Mutating an antibody Fv against an antitoxin

The starting design is an antibody Fv with these heavy and light chains: VH: QVQLQQSGPELVRPGVSVKISCKGSGHTSTNLGLHWVRQSHVKSLEWIGVINIEFENSNYNQRFKGKATMTVDKSSSTAYLELARLTSEDSAIYYCSRHEYSDKEYERYWGQGTTLTVSS VL: DIMLTQSPLSLPVSLGDQASISCRSSQGLLSLSGDNDLEWYLQKPGQSPKLLIYKASNRTSGVPDRFSGSGSGTDFILKISRVEAEDLGVYYCFQSRDQPYTFGGGTKLEIK

Its target is an antitoxin: MKERIISNPDICGGEPCIKGTRIPVHIILSHLAAGDDFDIILKNFPGITIEDIKACLEYASYLATEKEISIS

The two are predicted to dock like this:
Amino acid sequence: MKERIISNPDICGGEPCIKGTRIPVHIILSHLAAGDDFDIILKNFPGITIEDIKACLEYASYLATEKEISIS
Amino acid sequence: QVQLQQSGPELVRPGVSVKISCKGSGHTSTNLGLHWVRQSHVKSLEWIGVINIEFENSNYNQRFKGKATMTVDKSSSTAYLELARLTSEDSAIYYCSRHEYSDKEYERYWGQGTTLTVSS
Amino acid sequence: DIMLTQSPLSLPVSLGDQASISCRSSQGLLSLSGDNDLEWYLQKPGQSPKLLIYKASNRTSGVPDRFSGSGSGTDFILKISRVEAEDLGVYYCFQSRDQPYTFGGGTKLEIK
């Protein structure tokens, strides 16, 4: 998960992106939210893997847990 | 609707490079992939590779690495295929193809093709 | 690379005949979502390929219902129930399961 998602100010303005690409995590998540399955995403984003898509989901899952902990 | 217009036919000598263009127009919603395919008399249809128009990440068929370079110019909605160190084996019709993926329909939009003839 | 083998290479028919074209894949084409990543194209002389069937069995918009695709895994068939003159040309299968994506060698549908 952490090896596949990086934040580099020079690439995505510091946004979390898939390592080795300029693809932000939120772009992948927005496609999933729109109903695209993994196969559609892999076809639309050549060069990424299933593990990259899962890493985007794990990142979102961590953030959801972190916000809950921070509030309480 | 998506429309793809390719540059005109090319007749070139061996050893040079050529750059084929594919200009897109029309509405696209989810289709971000632009594919290049060539068709020769000997090998028929061969997939060269795909490039994501928005993020410019790409994958090449290994057989075309070093031969083909795909680029895009987002400001003009134009994709390019550059072919290096041409030989007569590169003579073919080169197509760009853009894919529309949706839960209802699976569309392919093809350019008209660009004929490349590499004279011996 | 996934190899697609089409048969026959040439299919002579009379108008009104049923036609069947086979595409055999060297590897399974079933995607993660359970769809077969197999397409059928028709190319008429001097034209770009035109998509007829996607996901092995789904007709694209505007394709007549006399065209049907079937099969799963490695063996796929395109059927034309009543061949018309506009159906003549070269048919290709295509896989988008694994890169490099590959085409079959083509099947020429022609008049006897």
């Amino acid at each position: 998960m952490k090896e596949r998602i990086i934040s580099n100010p020079d690439i995505c303005g510091g946004e979390p992106c898939i390592k080795g690409t300029r693809i932000p995590v939120h772009i992948i998540l927005s496609h999933l939210a729109a109903g695209d399955d993994f196969d559609i995403i892999l076809k639309n984003f050549p060069g990424i893997t299933i593990e990259d898509i899962k890493a985007c989901l794990e990142y979102a899952s961590y953030l959801a847990t972190e916000k809950e902990i921070s509030i309480s | 609707q998506v429309q793809l217009q390719q540059s005109g036919p090319e007749l070139v000598r061996p050893g040079v490079s050529v750059k084929i263009s594919c200009k897109g127009s029309g509405h696209t919603s989810t289709n971000l992939g632009l594919h290049w395919v060539r068709q020769s008399h000997v090998k028929s249809l061969e997939w060269i590779g795909v490039i994501n128009i928005e993020f410019e990440n790409s994958n090449y068929n290994q057989r075309f690495k070093g031969k083909a370079t795909m680029t895009v110019d987002k400001s003009s909605s134009t994709a390019y295929l550059e072919l290096a160190r041409l030989t007569s084996e590169d003579s073919a019709i080169y197509y760009c193809s853009r894919h529309e993926y949706s839960d209802k329909e699976y569309e392919r939009y093809w350019g008209q093709g660009t004929t490349l003839t590499v004279s011996s | 690379d996934i190899m697609l083998t089409q048969s026959p290479l040439s299919l002579p028919v009379s108008l009104g005949d049923q036609a069947s074209i086979s595409c055999r894949s060297s590897q399974g084409l079933l995607s993660l979502s359970g769809d077969n990543d197999l397409e059928w194209y028709l190319q008429k002389p001097g034209q770009s390929p035109k998509l007829l069937i996607y996901k092995a069995s789904n007709r694209t918009s505007g394709v007549p219902d006399r065209f049907s695709g079937s099969g799963s895994g490695t063996d796929f068939i395109l059927k034309i129930s009543r061949v018309e003159a506009e159906d003549l040309g070269v048919y290709y299968c295509f896989q988008s399961r694994d890169q490099p994506y590959t085409f079959g060698g083509g099947t020429k549908l022609e008049i006897k």

All structures and outcomes here come from computation, not experiment. Residues are numbered sequentially along each chain, without an antibody numbering scheme.

Heavy F55 lies against a hydrophobic patch formed by target I23, P24, I27 and F45. Heavy V50, N52, N57 and N59 gather around target P46. Light S31, L32 and S33 hydrogen bond to target D39, while light D37 and R97 form salt bridges with target K43 and D39, respectively.

1. Light L32K replaces a leucine that rests against target F38 and I50 and bonds to target D39 through its backbone. The mutant should bind about as well as the starting design, which remains the running best. The lysine only grazes D39, so the leucine's contacts appear dispensable on their own.

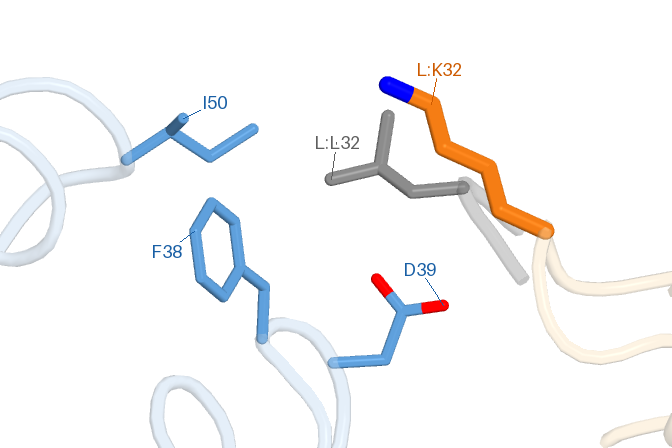
Light L32K beside target F38, D39 and I50, with the old side chain gray, the new one orange and target residues blue. Dashes in these pictures mark polar contacts in a single prediction; the discussion ignores those that don't recur across predictions.

2. Heavy T30G + light S96R changes residues that brush target N44 and K43, respectively. When introduced into this binder, the pair is predicted to impair binding severely. No reliable binding mode emerges. An arginine near K43 could cause repulsion, and glycine could loosen the heavy loop, but neither mutation is tested alone.

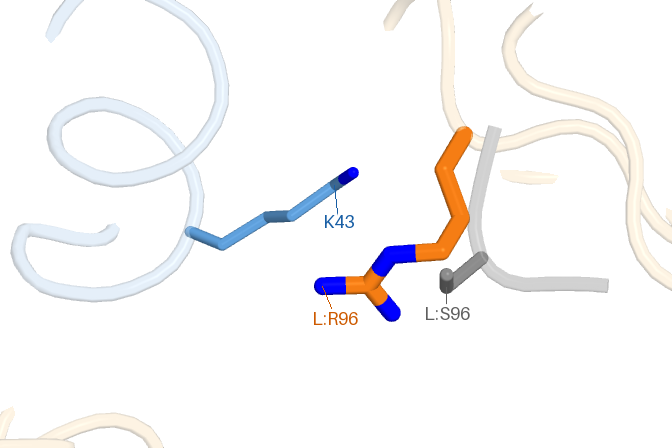
Light S96R beside target K43.

3. Heavy G33A adds a methyl group at a CDR-H1 position with no consistent target contact. Relative to the running best, predicted binding improves, and the mutation is kept. The alanine lightly touches target K43 and N44. Light S96 gains a hydrogen bond to K43, and heavy N57 and Y101 reach target T21 and I40, although the light R97 salt bridge and some contacts with target P46 go. The benefit may come from a small resettling of the interface.

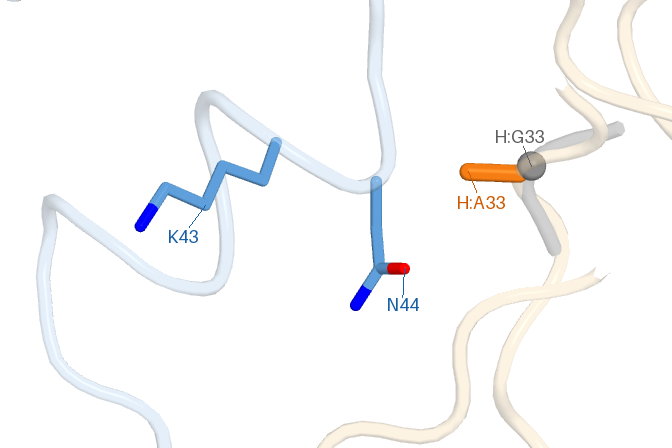
Heavy G33A with target K43 and N44.

4. Heavy R108Y changes a CDR-H3 residue that makes no lasting contact with the target. Following the mutation, the modelled complex shows essentially unchanged binding, so arginine stays. The light S96 backbone gains a bond to target K43, but the tyrosine remains out of reach of the target, which probably explains the indifference.

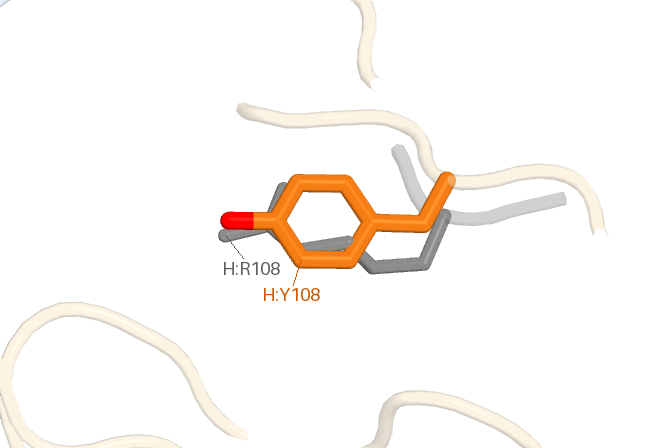
Heavy R108Y, with no target residue near enough to draw.

5. Light S31G removes a serine that hydrogen bonds to target D39. The mutant should bind much as the running best does, and it is not retained. Glycine keeps only a faint contact with D39, and acidic light D37 comes close to that carboxylate. The salt bridge from light R97 returns, however, and may compensate.

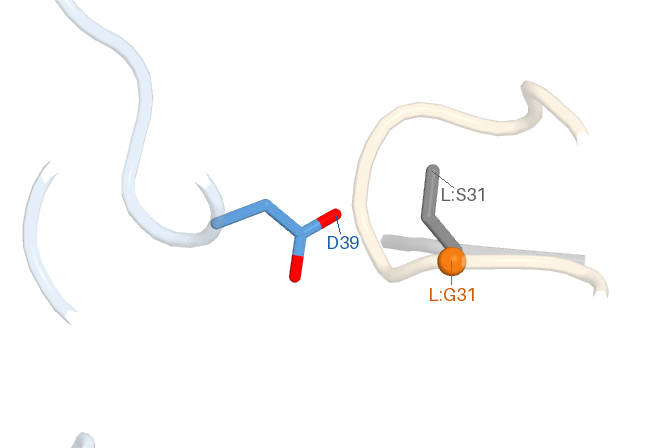
Light S31G next to target D39.

6. Heavy H99F replaces a CDR-H3 histidine with no steady partner on the target. In this binder, the mutation is expected to impair binding. The phenylalanine settles against target K43, while heavy Y101 loses its packing there. Heavy N57 regains a bond to target P46 but leaves target T21, and heavy N59 leaves P46. The new ring seems to displace more useful contacts than it supplies.

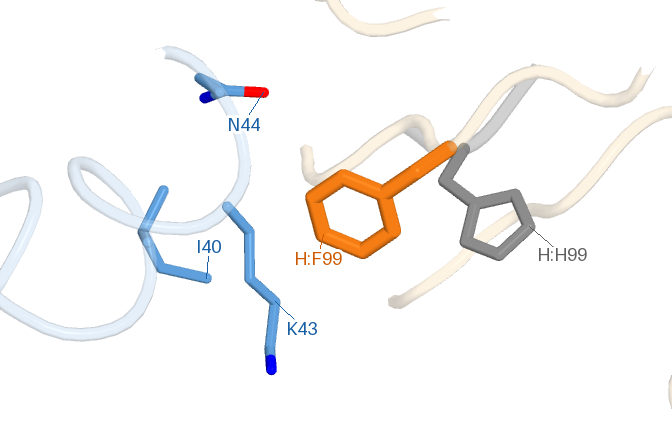
Heavy H99F with target I40, K43 and N44.

7. Light L32N revisits the leucine, which now touches target I50 and keeps its backbone bond to target D39. Predicted binding persists about unchanged, and leucine stays. Asparagine preserves the backbone bond and trades the I50 packing for a side-chain hydrogen bond to D39. As with lysine, this suggests that the position need not be hydrophobic.

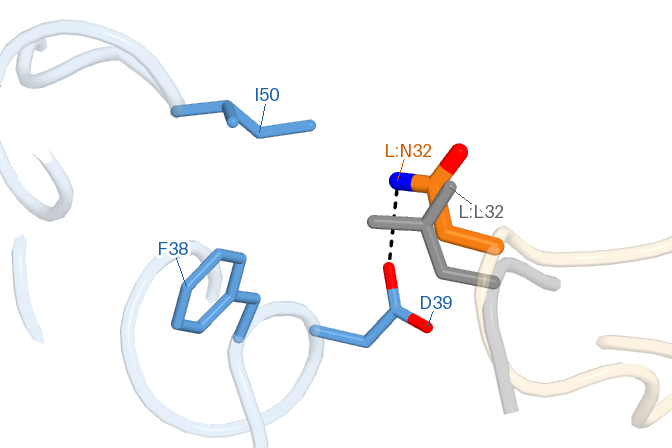
Light L32N with target F38, D39 and I50.

8. Heavy N57Y enlarges a CDR-H2 residue lying against target T21 and I23. Following the change, the complex shows impaired binding in the prediction. The tyrosine covers target T21, P46 and G47, but light S96 loses its hydrogen bond to target K43. A bulky ring here may shift how the whole Fv sits.

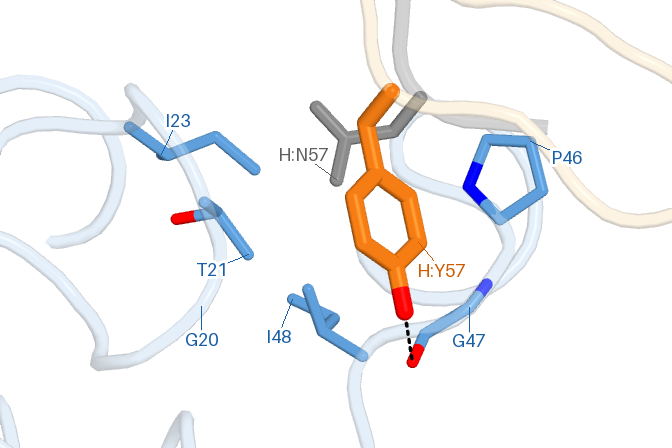
Heavy N57Y among target G20, T21, I23, P46, G47 and I48.

9. Light L32I + light S33W alters neighbours whose backbones both bond to target D39, with the leucine also touching target I50. The mutant should bind less avidly than the running best. Tryptophan reaches target F38 and isoleucine skims I50, but both backbone bonds disappear, along with the bond from light S31 to D39. Losing this whole cradle around the carboxylate is a likely cause, though the two mutations cannot be separated.

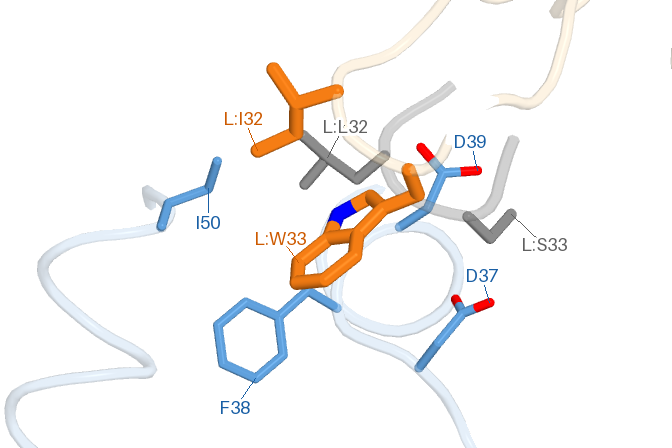
Light L32I + light S33W with target D37, F38, D39 and I50.

10. Heavy L32Y replaces a CDR-H1 leucine that now only grazes target N44. Once introduced, it improves predicted binding and joins heavy G33A in the running best. The tyrosine packs against target F45 and its backbone bonds to N44, while light S33 gains a bond to target D37. Aromatic packing plausibly holds the loop in a better position for hydrogen bonding.

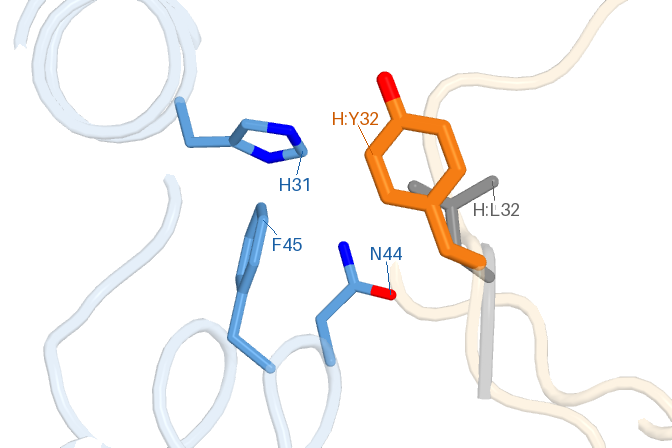
Heavy L32Y with target H31, N44 and F45.

11. Heavy T30R changes a residue whose backbone now bonds to target N44. Against the running best, computed binding holds roughly level, so threonine stays. Arginine makes glancing contacts with target I27, S30, H31 and N44, while the backbone bond and the bond from light S96 to target K43 are lost. The position probably lies at the rim, where a long side chain has room but gains little.

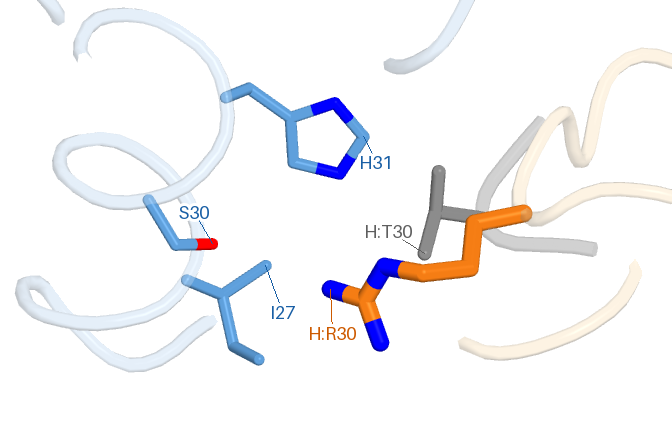
Heavy T30R near target I27, S30 and H31.

12. Light S33D replaces a serine that hydrogen bonds to target D37 and D39. The resulting complex is predicted to bind about as before, and the mutation is set aside. The aspartate sits near both negative charges, and light S31 and L32 lose their bonds to D39. It also packs against target D37 and bonds to the D39 backbone, but the contacts do not fully explain the tolerance.

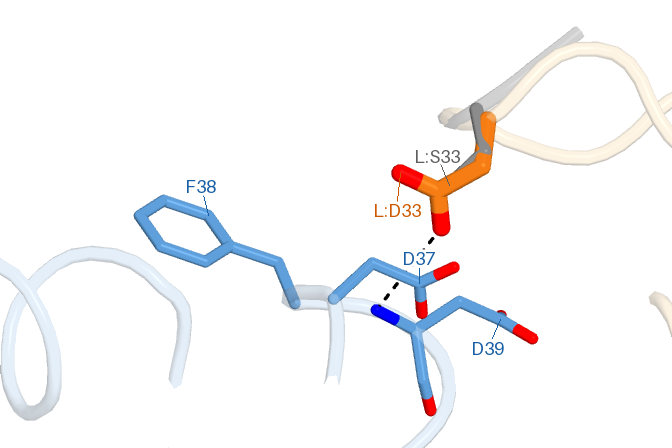
Light S33D with target D37, F38 and D39.

13. Heavy N31V swaps an asparagine in slight contact with target N44 for a branched, nonpolar residue. The mutant should bind less avidly than the running best. Valine finds no stable contact, and the bonds from heavy A33 to N44 and from light S33 to target D37 vanish. Asparagine may support the shape of CDR-H1 and better suit its polar surroundings.

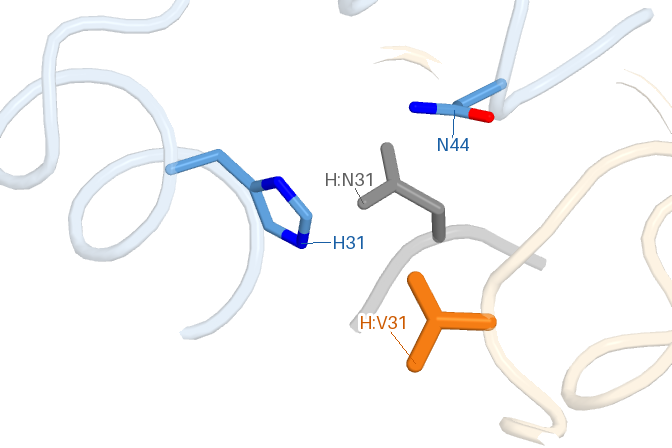
Heavy N31V with target H31 and N44.

14. Heavy N57T + heavy N59L changes two CDR-H2 asparagines: the first now skims target T21, I23 and P46, and the second rests on P46. Relative to the running best, predicted binding improves, and both are carried forward. Threonine packs against T21 and bonds to the P46 backbone, while leucine covers target P46 and G47. Heavy A33 loses its bond to target N44. A snugger, more hydrophobic fit around the proline may outweigh that loss, but neither mutation can be credited alone.

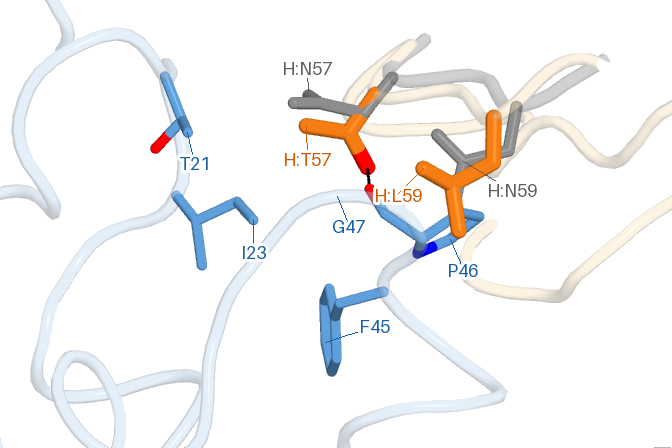
Heavy N57T + heavy N59L with target T21, I23, F45, P46 and G47.

15. Heavy F55P removes the aromatic ring lying on target I23, P24, I27 and F45. Placed in this binder, it is predicted to impair binding drastically. The complex can no longer be modelled with confidence. Proline is probably too small to cover the patch and may also distort the CDR-H2 backbone.

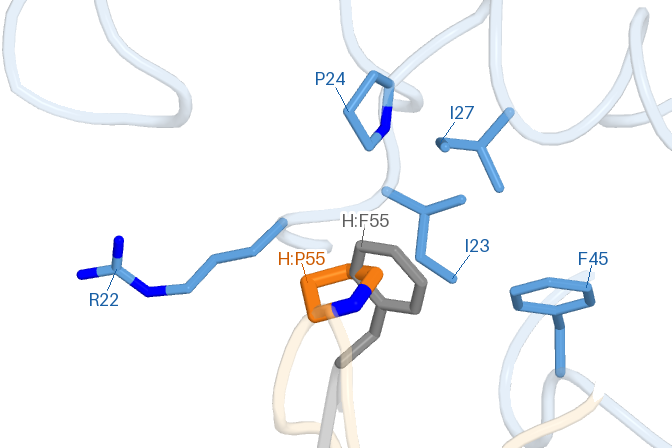
Heavy F55P with target R22, I23, P24, I27 and F45.

16. Heavy A33N + heavy I51Y enlarges an alanine that brushes target K43 and N44 and an isoleucine that brushes target P46. Following these mutations, the modelled complex shows greatly impaired binding. Asparagine bonds to the K43 and N44 backbones and packs against N44 and P46, while tyrosine makes no consistent contact. Heavy N31, however, loses its hold on target H31, N44 and F45. Crowding by either new residue could be responsible.

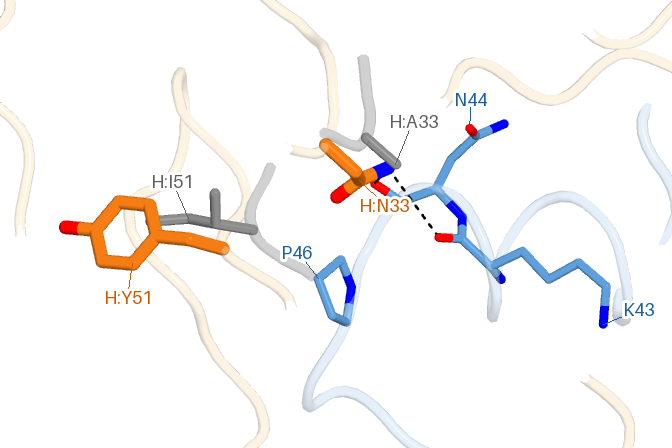
Heavy A33N + heavy I51Y with target K43, N44 and P46.

The overall best comes from trial 14 and carries L32Y + G33A + N57T + N59L, all in the heavy chain. It is predicted to bind far better than the starting design, with a confidently modelled interface.

Its sequence is: VH: QVQLQQSGPELVRPGVSVKISCKGSGHTSTNYALHWVRQSHVKSLEWIGVINIEFETSLYNQRFKGKATMTVDKSSSTAYLELARLTSEDSAIYYCSRHEYSDKEYERYWGQGTTLTVSS VL: DIMLTQSPLSLPVSLGDQASISCRSSQGLLSLSGDNDLEWYLQKPGQSPKLLIYKASNRTSGVPDRFSGSGSGTDFILKISRVEAEDLGVYYCFQSRDQPYTFGGGTKLEIK

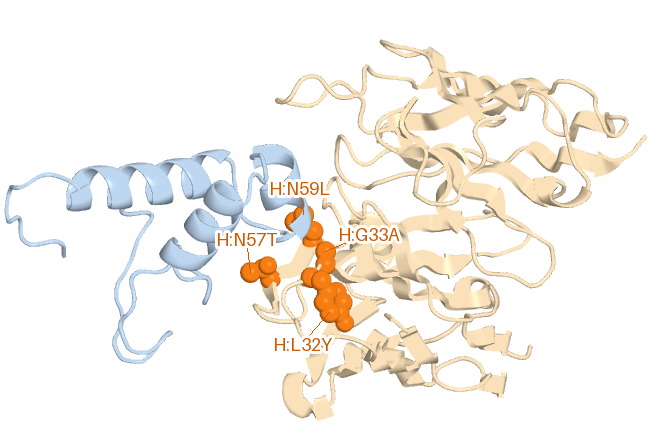
The final complex, with the target pale blue, the binder pale orange and side chains that differ from the start as orange spheres.

For this target, the predictions favor phenylalanine at heavy 55 on the hydrophobic patch, and heavy V50, T57 and L59 fitted around target P46. Near target N44 and F45, they favor a polar asparagine at heavy 31, an aromatic tyrosine at heavy 32 and a small alanine at heavy 33. Heavy N52 bonds to the N44 backbone, and target K43 is held by heavy Y101 and the negative charge of light D37. Light 31 to 33 supply hydrogen bonds to target D39 and tolerate each single mutation tried.

The predictions disfavor proline at heavy 55, valine at heavy 31, bulky aromatics at heavy 57 or 99, and changes that strip away the whole D39 cradle. Heavy T30G + light S96R and heavy A33N + heavy I51Y are strongly disfavored as pairs. Added contacts alone do not predict better binding, so check what the rest of the interface gives up to make room for them.